Side-chain substitutions in a minibinder against a nucleotidyltransferase domain-containing protein

The target is a nucleotidyltransferase domain-containing protein from Gemmatimonadota, and the sequence used here may be just one domain of it. The site is mostly helical, with exposed hydrophobic side chains among charged ones, chiefly glutamates.

Target sequence: MVTHFVLHPYSVLHFRALQRVTGLSSRSLQQELARLVELGMLRREREGRKVYFRADAGHPRWQVFRQMVREFADPAEVLGIALAEVPGIEGAFIYGSFAPGTDIHPESDIDVFVLGSALEEPETRLALSGEALEAAGLLGREVNVTRYTPQKLADRQARSARFIRSVMEGEKVWLVGDEAVLRPSID

The starting binder has 63 residues and three helices: MKFFSLITYLAIRIGSLSDDEIEKYLSSVKDEKKKKLFKKMLKEFKKEYKKLKKRGILPKNLQ

Computed backbone of the complex, before any changes:
């Protein structure tokens, strides 16, 4: 929900639309909306019996919120939250220059390797791309996603492909799963 | 992205900041209106952190 308003700062949604987008119960959704209004990130508006929620996008609080994320949030945690929305991910990790440091800031892209049997499906590809784009907007950095199926991974490992060898030997920050997912099934 | 997961994470990350870390960041902010908003939002994140701590919902060992 917050990520939606970060990327769509002028959106106006009524309560029922928010229930569909979030999947929250009415009580849980009311509590979360009240918190966002208290934080000044949403404005509650009434038109007759209908209550609408508008992102207050012109308000400086949204800039401050994004700055707080960029200053204090760990990119791995934000990406992990985003990827949890994508079905069919069996493994995912940050690799390359961003992976091990705490002081690597200024212009590094975030390289993400994603593994899953379903990642060739068009709907899954769109969901993955959408979540990566939302996370990139929130983090203020480009997020480069490389997606593999287990079959493609096994084929490239068998051929000692340079990219795969580099990724397998390098440091990783795991977002979904762990190193075990990189070993092929014996069956 | 789920709202609960992001706000929960930010409450832990930002709510656990030391006074020194907060002061260092604030000294880099030149816009006084933005400083005031940051302090107000920080209070709300610290309130949320206290609620999470009281309920035992702090899953990270590094928190």
């Amino acid at each position: 929900m917050v990520t939606h308003f970060v990327l769509h700062p002028y959106s106006v949604l009524h309560f029922r639309a928010l229930q569909r987008v979030t999947g929250l119960s009415s009580r849980s959704l009311q509590q979360e909306l009240a918190r966002l209004v208290e934080l000044g990130m949403l404005r509650r508006e009434r038109e007759g019996r209908k209550v609408y929620f508008r992102a207050d996008a012109g308000h400086p609080r949204w800039q401050v919120f994004r700055q707080m994320v960029r200053e204090f949030a760990d990119p791995a945690e934000v990406l992990g939250i985003a990827l949890a929305e994508v079905p069919g991910i069996e493994g995912a990790f940050i690799y390359g220059s961003f992976a091990p440091g705490t002081d690597i800031h200024p212009e590094s892209d975030i390289d993400v390797f994603v593994l899953g049997s379903a990642l060739e499906e068009p709907e899954t590809r769109l969901a993955l791309s959408g979540e990566a784009l939302e996370a990139a907007g929130l983090l203020g950095r480009e997020v480069n996603v490389t997606r593999y199926t287990p079959q493609k991974l096994a084929d490239r490992q068998a051929r000692s492909a340079r990219f795969i060898r580099s990724v397998m030997e390098g440091e990783k920050v795991w977002l979904v799963g762990d190193e075990a997912v990189l070993r092929p099934s014996i069956d | 992205m789920k709202f609960f997961s992001l706000i929960t994470y930010l409450a832990i990350r930002i709510g656990s900041l030391s006074d020194d870390e907060i002061e260092k960041y604030l000294s880099s902010v030149k816009d006084e209106k933005k400083k005031k908003l940051f302090k107000k939002m920080l209070k709300e994140f610290k309130k949320e952190y206290k609620k999470l701590k009281k309920r035992g919902i702090l899953p990270k060992n590094l928190q």

All structures and binding changes here are computational predictions, and none has been measured. Each variant is built on the best design so far and compared with it.

We begin with M1W/F4H. The binder's Met1 lies against target Ile81, Ala82, Ala135 and Leu138, with backbone hydrogen bonds to the target's Met1 and Glu131, while Phe4 rests on target Glu32. The variant is predicted to bind more weakly. Trp1 finds no lasting contact, and His4 only grazes target Ile81. A rigid indole may not fit where flexible methionine does, though either substitution could be responsible.

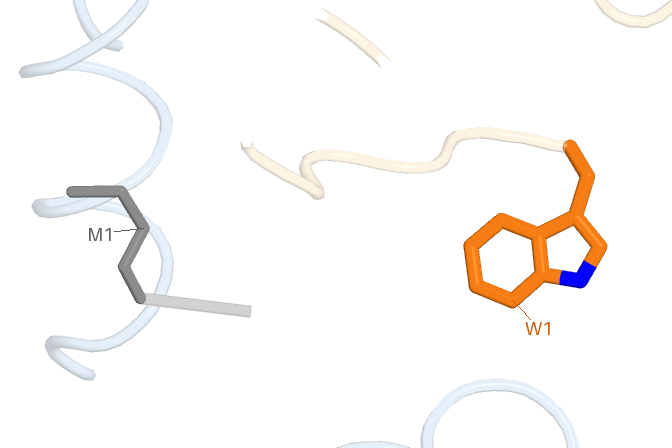
M1W, with no target residue near enough to draw; in all close-ups the old side chain is gray, the new one orange and target residues blue. In every panel, a dashed line is a polar contact in that particular model; some don't hold up in repeat predictions, and the text doesn't count them.

Next comes Y9A/M41R. The binder's Tyr9 touches target Ala73, Glu77 and Ile81 and hydrogen-bonds to the backbone of Asp74. The binder's Met41 sits against target Val64, Phe65 and Met68. The result is a large predicted loss, and the binder cannot be placed reliably. Removing an aromatic ring and putting a charge into a hydrophobic patch could each be costly.

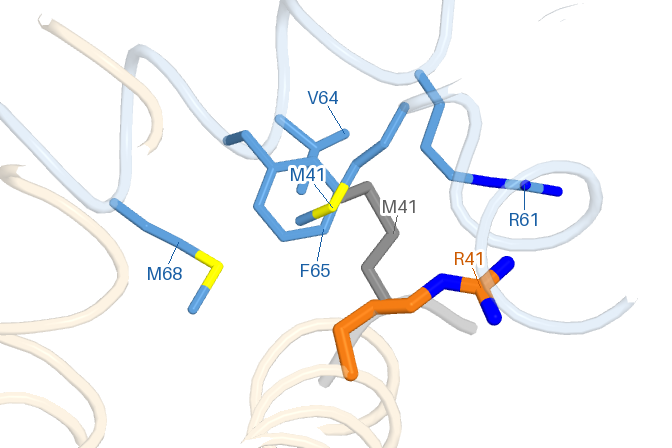
M41R, with target Met41, Arg61, Val64, Phe65 and Met68.

In R13K/E48M, the binder gives up Arg13, which touches target Phe72 and hydrogen-bonds to its backbone, and Glu48, which forms a salt bridge with target Arg35. This pair is predicted to improve binding. Lys13 still touches Phe72, without the hydrogen bond, and Met48 settles against target Glu38 and Leu39. Methionine plausibly gains by covering nonpolar surface and removing a negative charge near Glu38. Both substitutions are carried forward.

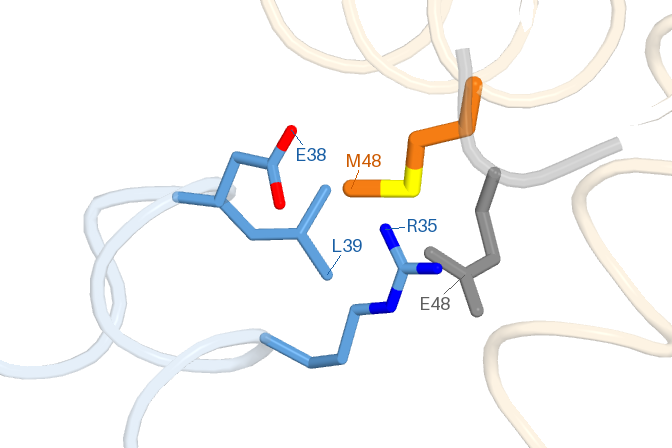
E48M, with target Arg35, Glu38 and Leu39.

S5V/K13R changes the binder's Ser5, which just brushes target Ile81, and Lys13, which rests on target Phe72. Predicted binding is about the same. Val5 makes fuller contact with Ile81, and Arg13 recovers its hydrogen bond, but neither brings an evident benefit. This hints that Met48 mattered more than Lys13 in the previous variant. Neither substitution is kept.

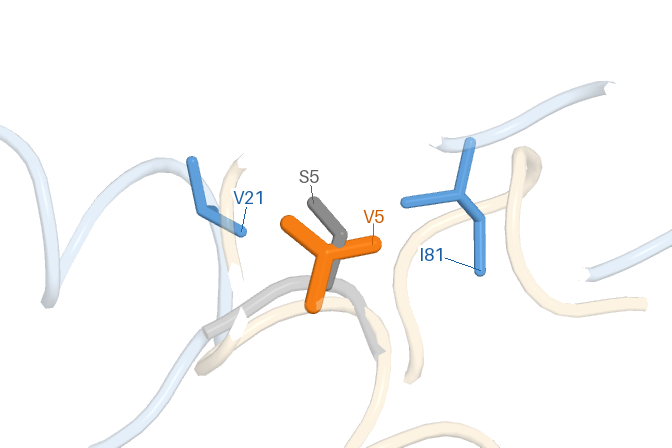
S5V, with target Val21 and Ile81.

Now consider F4Y/F38D. The binder's Phe4 currently leans on target Arg35, and Phe38 covers target Val64, Gln67 and Met68. We get a predicted gain. The binder repositions, with Tyr4 only grazing target Ile81 and Asp38 touching Met68. Binder Ile7, Leu10 and Ile14 pick up target Val2, Val69 and Met68, respectively, while binder Met1 loses several contacts. The substituted residues' own contacts do not explain the gain, which may come from the new seating of the first helix. Both substitutions stay.

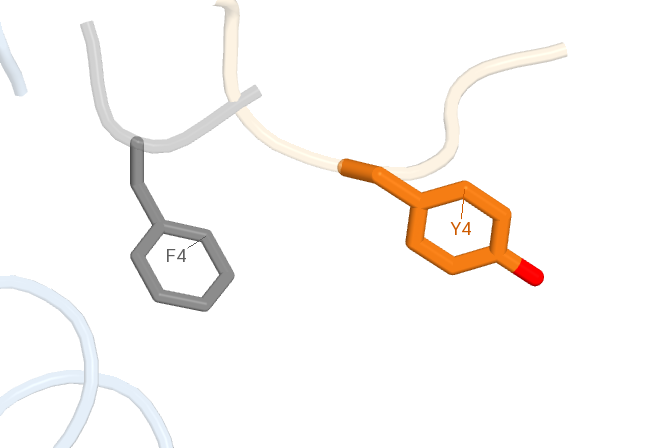
F4Y, with no target residue near enough to draw.

With L6M/L52F, we change the binder's Leu6, which sits against target Phe65, and Leu52, which is barely within reach of target Arg35. The variant is predicted to bind much worse. Met6 moves to target Val78 and Leu138, and Phe52 has no consistent partner. As the binder shifts, its Met41 loses target Phe65 and Met68. New polar bonds to target Glu77 apparently cannot make up for that hydrophobic packing.

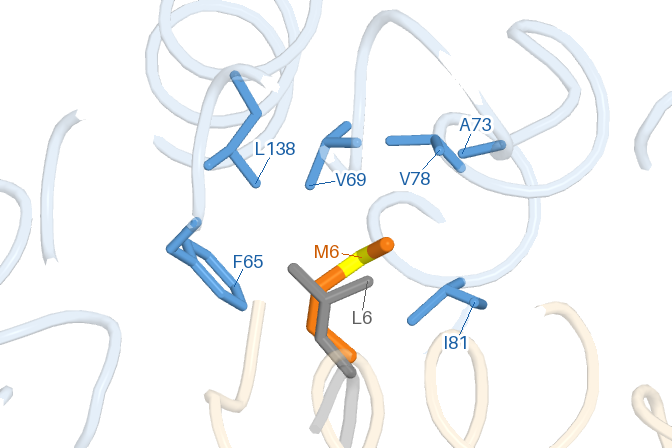
L6M, with target Phe65, Val69, Ala73, Val78, Ile81 and Leu138.

K2R/E21K alters the binder's Lys2 and Glu21, neither of which holds a stable contact with the target at this stage. This design is predicted to bind more tightly. Arg2 reaches target Leu24 and Glu85, and the binder moves so that its Met1 regains Ile81, Ala82 and the backbone bond to Glu131. Lys21 remains without a partner. Better anchoring of the N-terminus may explain the gain, as may added positive charge near a glutamate-rich site. The pair joins the best design so far.

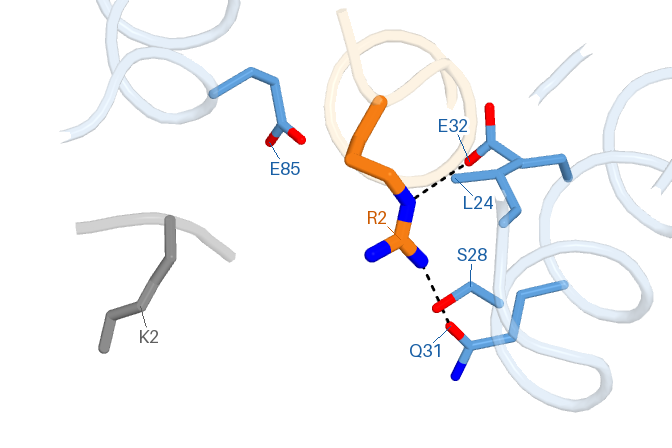
K2R, with target Leu24, Ser28, Gln31, Glu32 and Glu85.

We turn to M1Q/I7T. The binder's Met1 nestles among target Ile81, Ala82, Glu134, Ala135 and Leu138, and Ile7 meets target Arg35, Leu39 and Phe65. The pair is predicted to impair binding severely. Gln1 makes no lasting contact, Thr7 lies against target Leu36, Met41 and Phe65 in an altered pose, and binder Phe3 loses target Val2 and Phe65. Both substitutions bring polar groups to largely nonpolar surfaces, a likely reason for the loss.

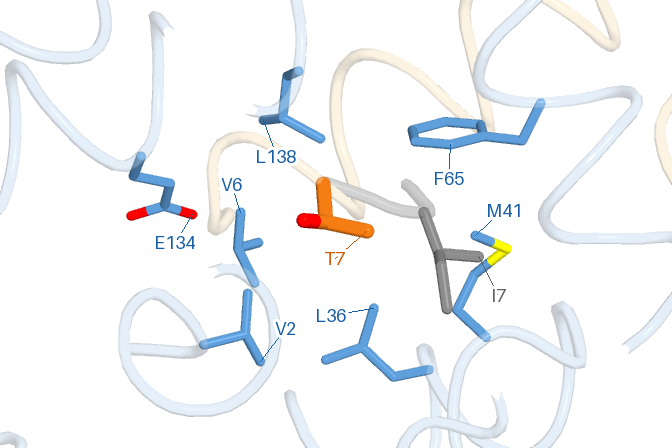
I7T, with target Val2, Val6, Leu36, Met41, Phe65, Glu134 and Leu138.

Y9I/M41Q returns to the binder's Tyr9, beside target Ala73, Asp74, Glu77 and Ile81, and its Met41, on target Val64, Phe65 and Met68. The predicted loss is large. The binder shifts, leaving Ile9 with only Ile81 and Gln41 with only Phe65. Isoleucine is hydrophobic but lacks tyrosine's reach and hydroxyl, while glutamine's amide probably suits the hydrophobic patch poorly.

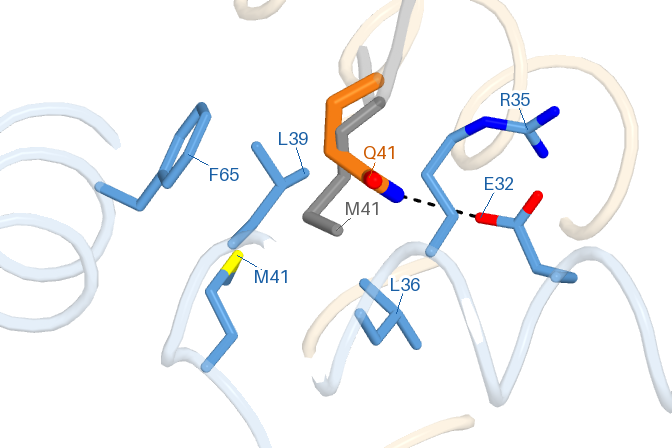
M41Q, with target Glu32, Arg35, Leu36, Leu39, Met41 and Phe65.

In F3P/M41Q, that same substitution at the binder's Met41 accompanies one at Phe3, which touches target Val2, Phe65, Glu134 and Leu138 and makes a backbone hydrogen bond to Glu32. This variant is predicted to bind far more weakly. Pro3 has no stable contact, Gln41 keeps only target Val64, and binder Met1 loses target Ile81 and Ala82 as the complex rearranges. Proline has neither an aromatic ring nor a backbone NH, so both ends of the interface may suffer.

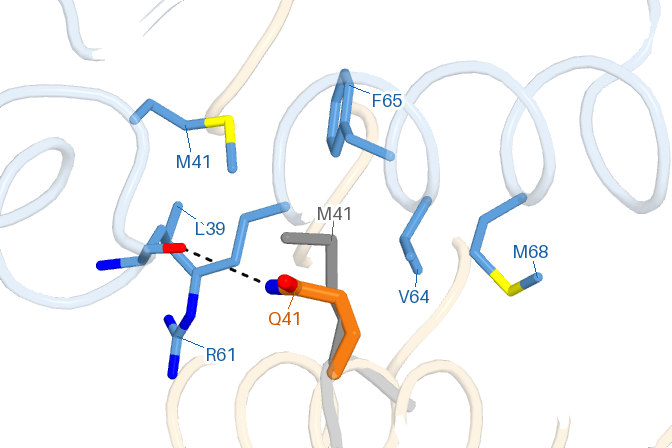
M41Q, with target Leu39, Met41, Arg61, Val64, Phe65 and Met68.

I14L/M41F replaces the binder's Ile14, which rests on target Phe72, and again its Met41, on target Val64, Phe65 and Met68. Here the model gives a large predicted loss. Leu14 keeps Phe72, and Phe41 keeps methionine's partners while adding target Leu39 and Met41. However, the binder is displaced, and its Phe3 and Tyr4 lose their backbone bonds to target Glu32. The bulkier ring may force that movement, which would mean that shape matters here as well as hydrophobicity.

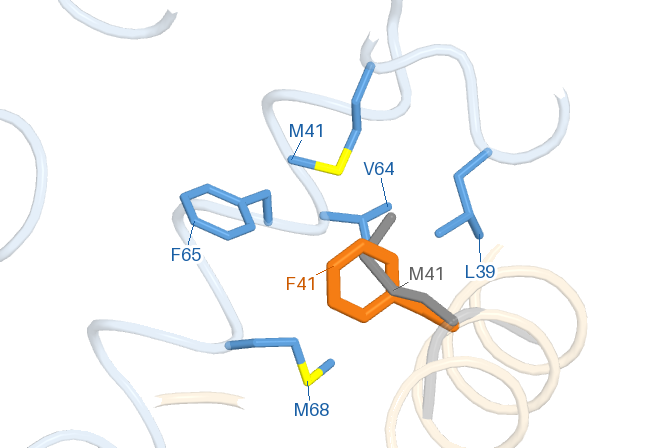
M41F, with target Leu39, Met41, Val64, Phe65 and Met68.

Next is F3W/L37M. The binder's Phe3 sits among target Val2, Phe65, Glu134 and Leu138, and Leu37 touches target Val64. Predicted binding is essentially unchanged. Trp3 preserves most of the ring's contacts, adds target Met41 and hydrogen-bonds to Glu134, while Met37 reaches target Pro60 as well as Val64. Both positions seem to tolerate a related hydrophobic residue, but the pair is not adopted.

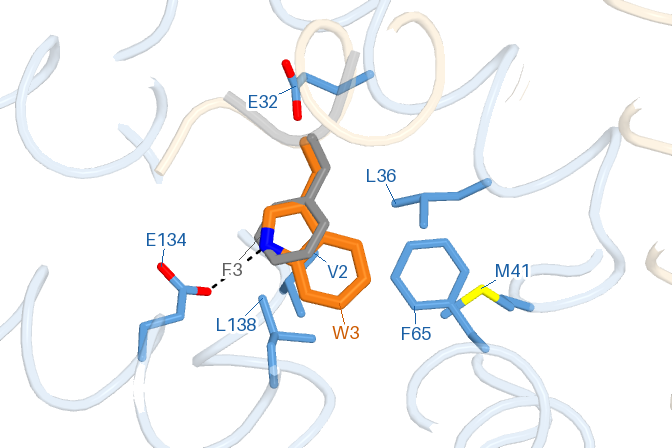
F3W, with target Val2, Glu32, Leu36, Met41, Phe65, Glu134 and Leu138.

F3M/M41Q again changes the binder's Phe3 and Met41, which both touch target Phe65. The combination is predicted to bind much worse. Met3 finds no regular partner. Gln41 lies by target Pro60, Arg61 and Val64 and hydrogen-bonds to Arg61, leaving Phe65 and Met68 behind. Position 3 may need an aromatic ring, but glutamine at 41 has accompanied a large predicted loss each time and could account for this one too.

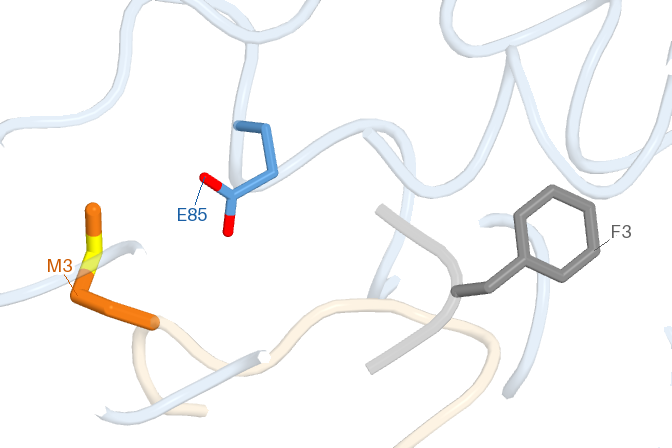
F3M, with target Glu85.

In Y25K/K40L, the binder's Tyr25 starts against target Met68, Glu71 and Phe72, and Lys40 starts near the similarly charged target Arg61. These changes are predicted to impair binding. Lys25 forms a salt bridge with Glu71 and keeps Phe72 but loses Met68, and Leu40 hardly reaches Arg61. The charge pairing looks better, so the likely cost is the loss of tyrosine's broad hydrophobic face.

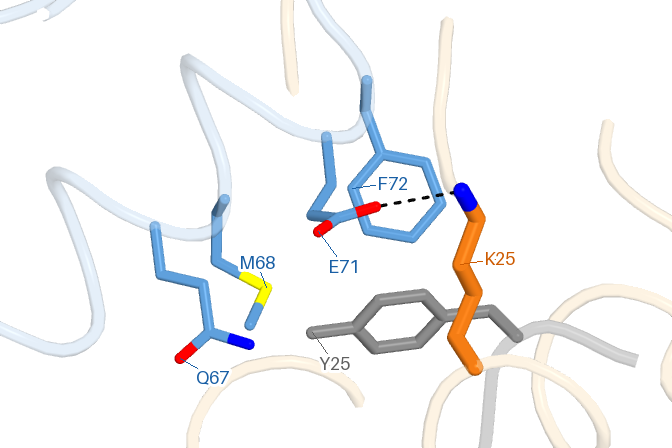
Y25K, with target Gln67, Met68, Glu71 and Phe72.

Y9E/L37M changes the binder's Tyr9, with its ring by target Glu77 and Ile81 and its hydrogen bond to Asp74, along with Leu37 on target Val64. A large predicted loss follows, and no trustworthy arrangement of the complex emerges. Since Met37 was tolerated alongside Trp3, Glu9 is the likelier cause. It removes the ring and would put a negative charge beside Asp74 and Glu77.

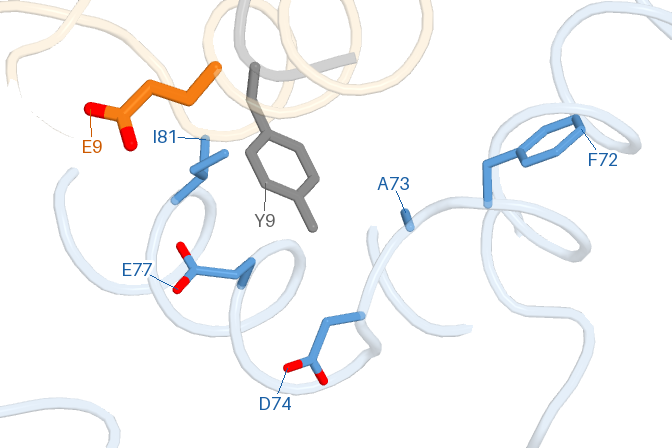
Y9E, with target Phe72, Ala73, Asp74, Glu77 and Ile81.

Y4F/L37I alters the binder's Tyr4, which now touches target Gln31 and Arg35 and bonds through its backbone to Glu32, and Leu37, on target Val64. The variant is predicted to bind more weakly. Phe4 touches only Glu32, Ile37 retains Val64, and binder Leu10 loses target Ala73. Tyrosine may suit this polar edge better, in keeping with the earlier F4Y/F38D result, although isoleucine's branching could also disturb the third helix.

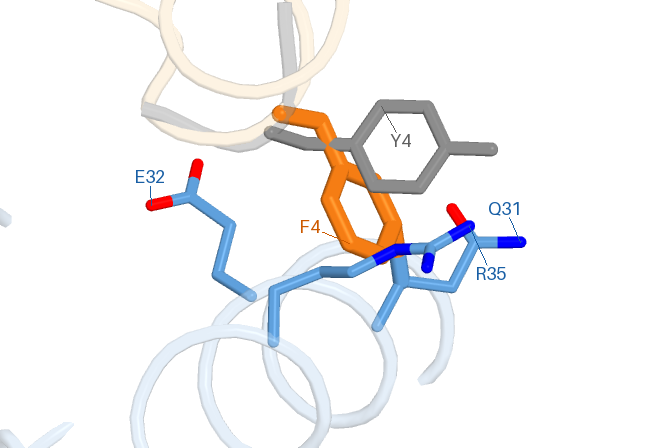
Y4F, with target Gln31, Glu32 and Arg35.

The best design overall carries K2R/F4Y/R13K/E21K/F38D/E48M. It is predicted to bind far more tightly than the starting design, with a confidently modelled interface.

Final sequence: MRFYSLITYLAIKIGSLSDDKIEKYLSSVKDEKKKKLDKKMLKEFKKMYKKLKKRGILPKNLQ

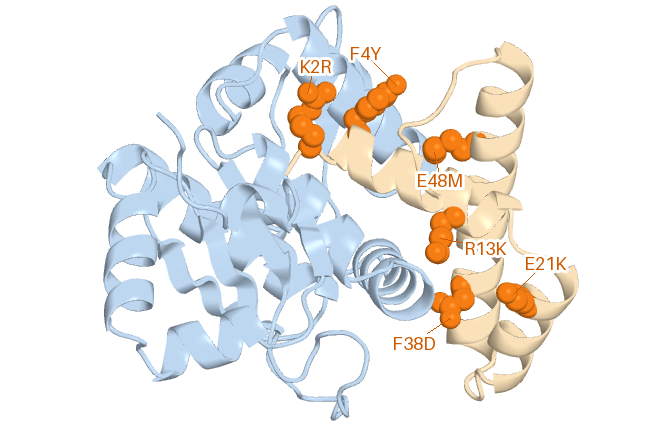
The final complex, with the target pale blue, the binder pale orange and side chains that differ from the start as orange spheres.

So what does this target want? Because substitutions came in pairs, individual preferences are inferences, but the predictions favor hydrophobic cover over target Val64, Phe65, Met68 and Phe72. The binder supplies it with a flexible methionine at 41, aliphatic residues at 6, 7, 10 and 14, and aromatic rings at 25 and 45. They also favor tyrosine at binder position 9, spanning target Ile81 and the Asp74 backbone, and an N-terminus anchored by methionine at 1 and an aromatic ring at 3.

Around the edge, the predictions favor binder Arg2 near target Glu85, Tyr4 near target Gln31 and Arg35, and Met48 against target Leu39. They argue against polar or bulkier residues at binder positions 1 and 41, against small, aliphatic or acidic replacements for Tyr9, and against giving up the central hydrophobic packing for an extra salt bridge or hydrogen bond.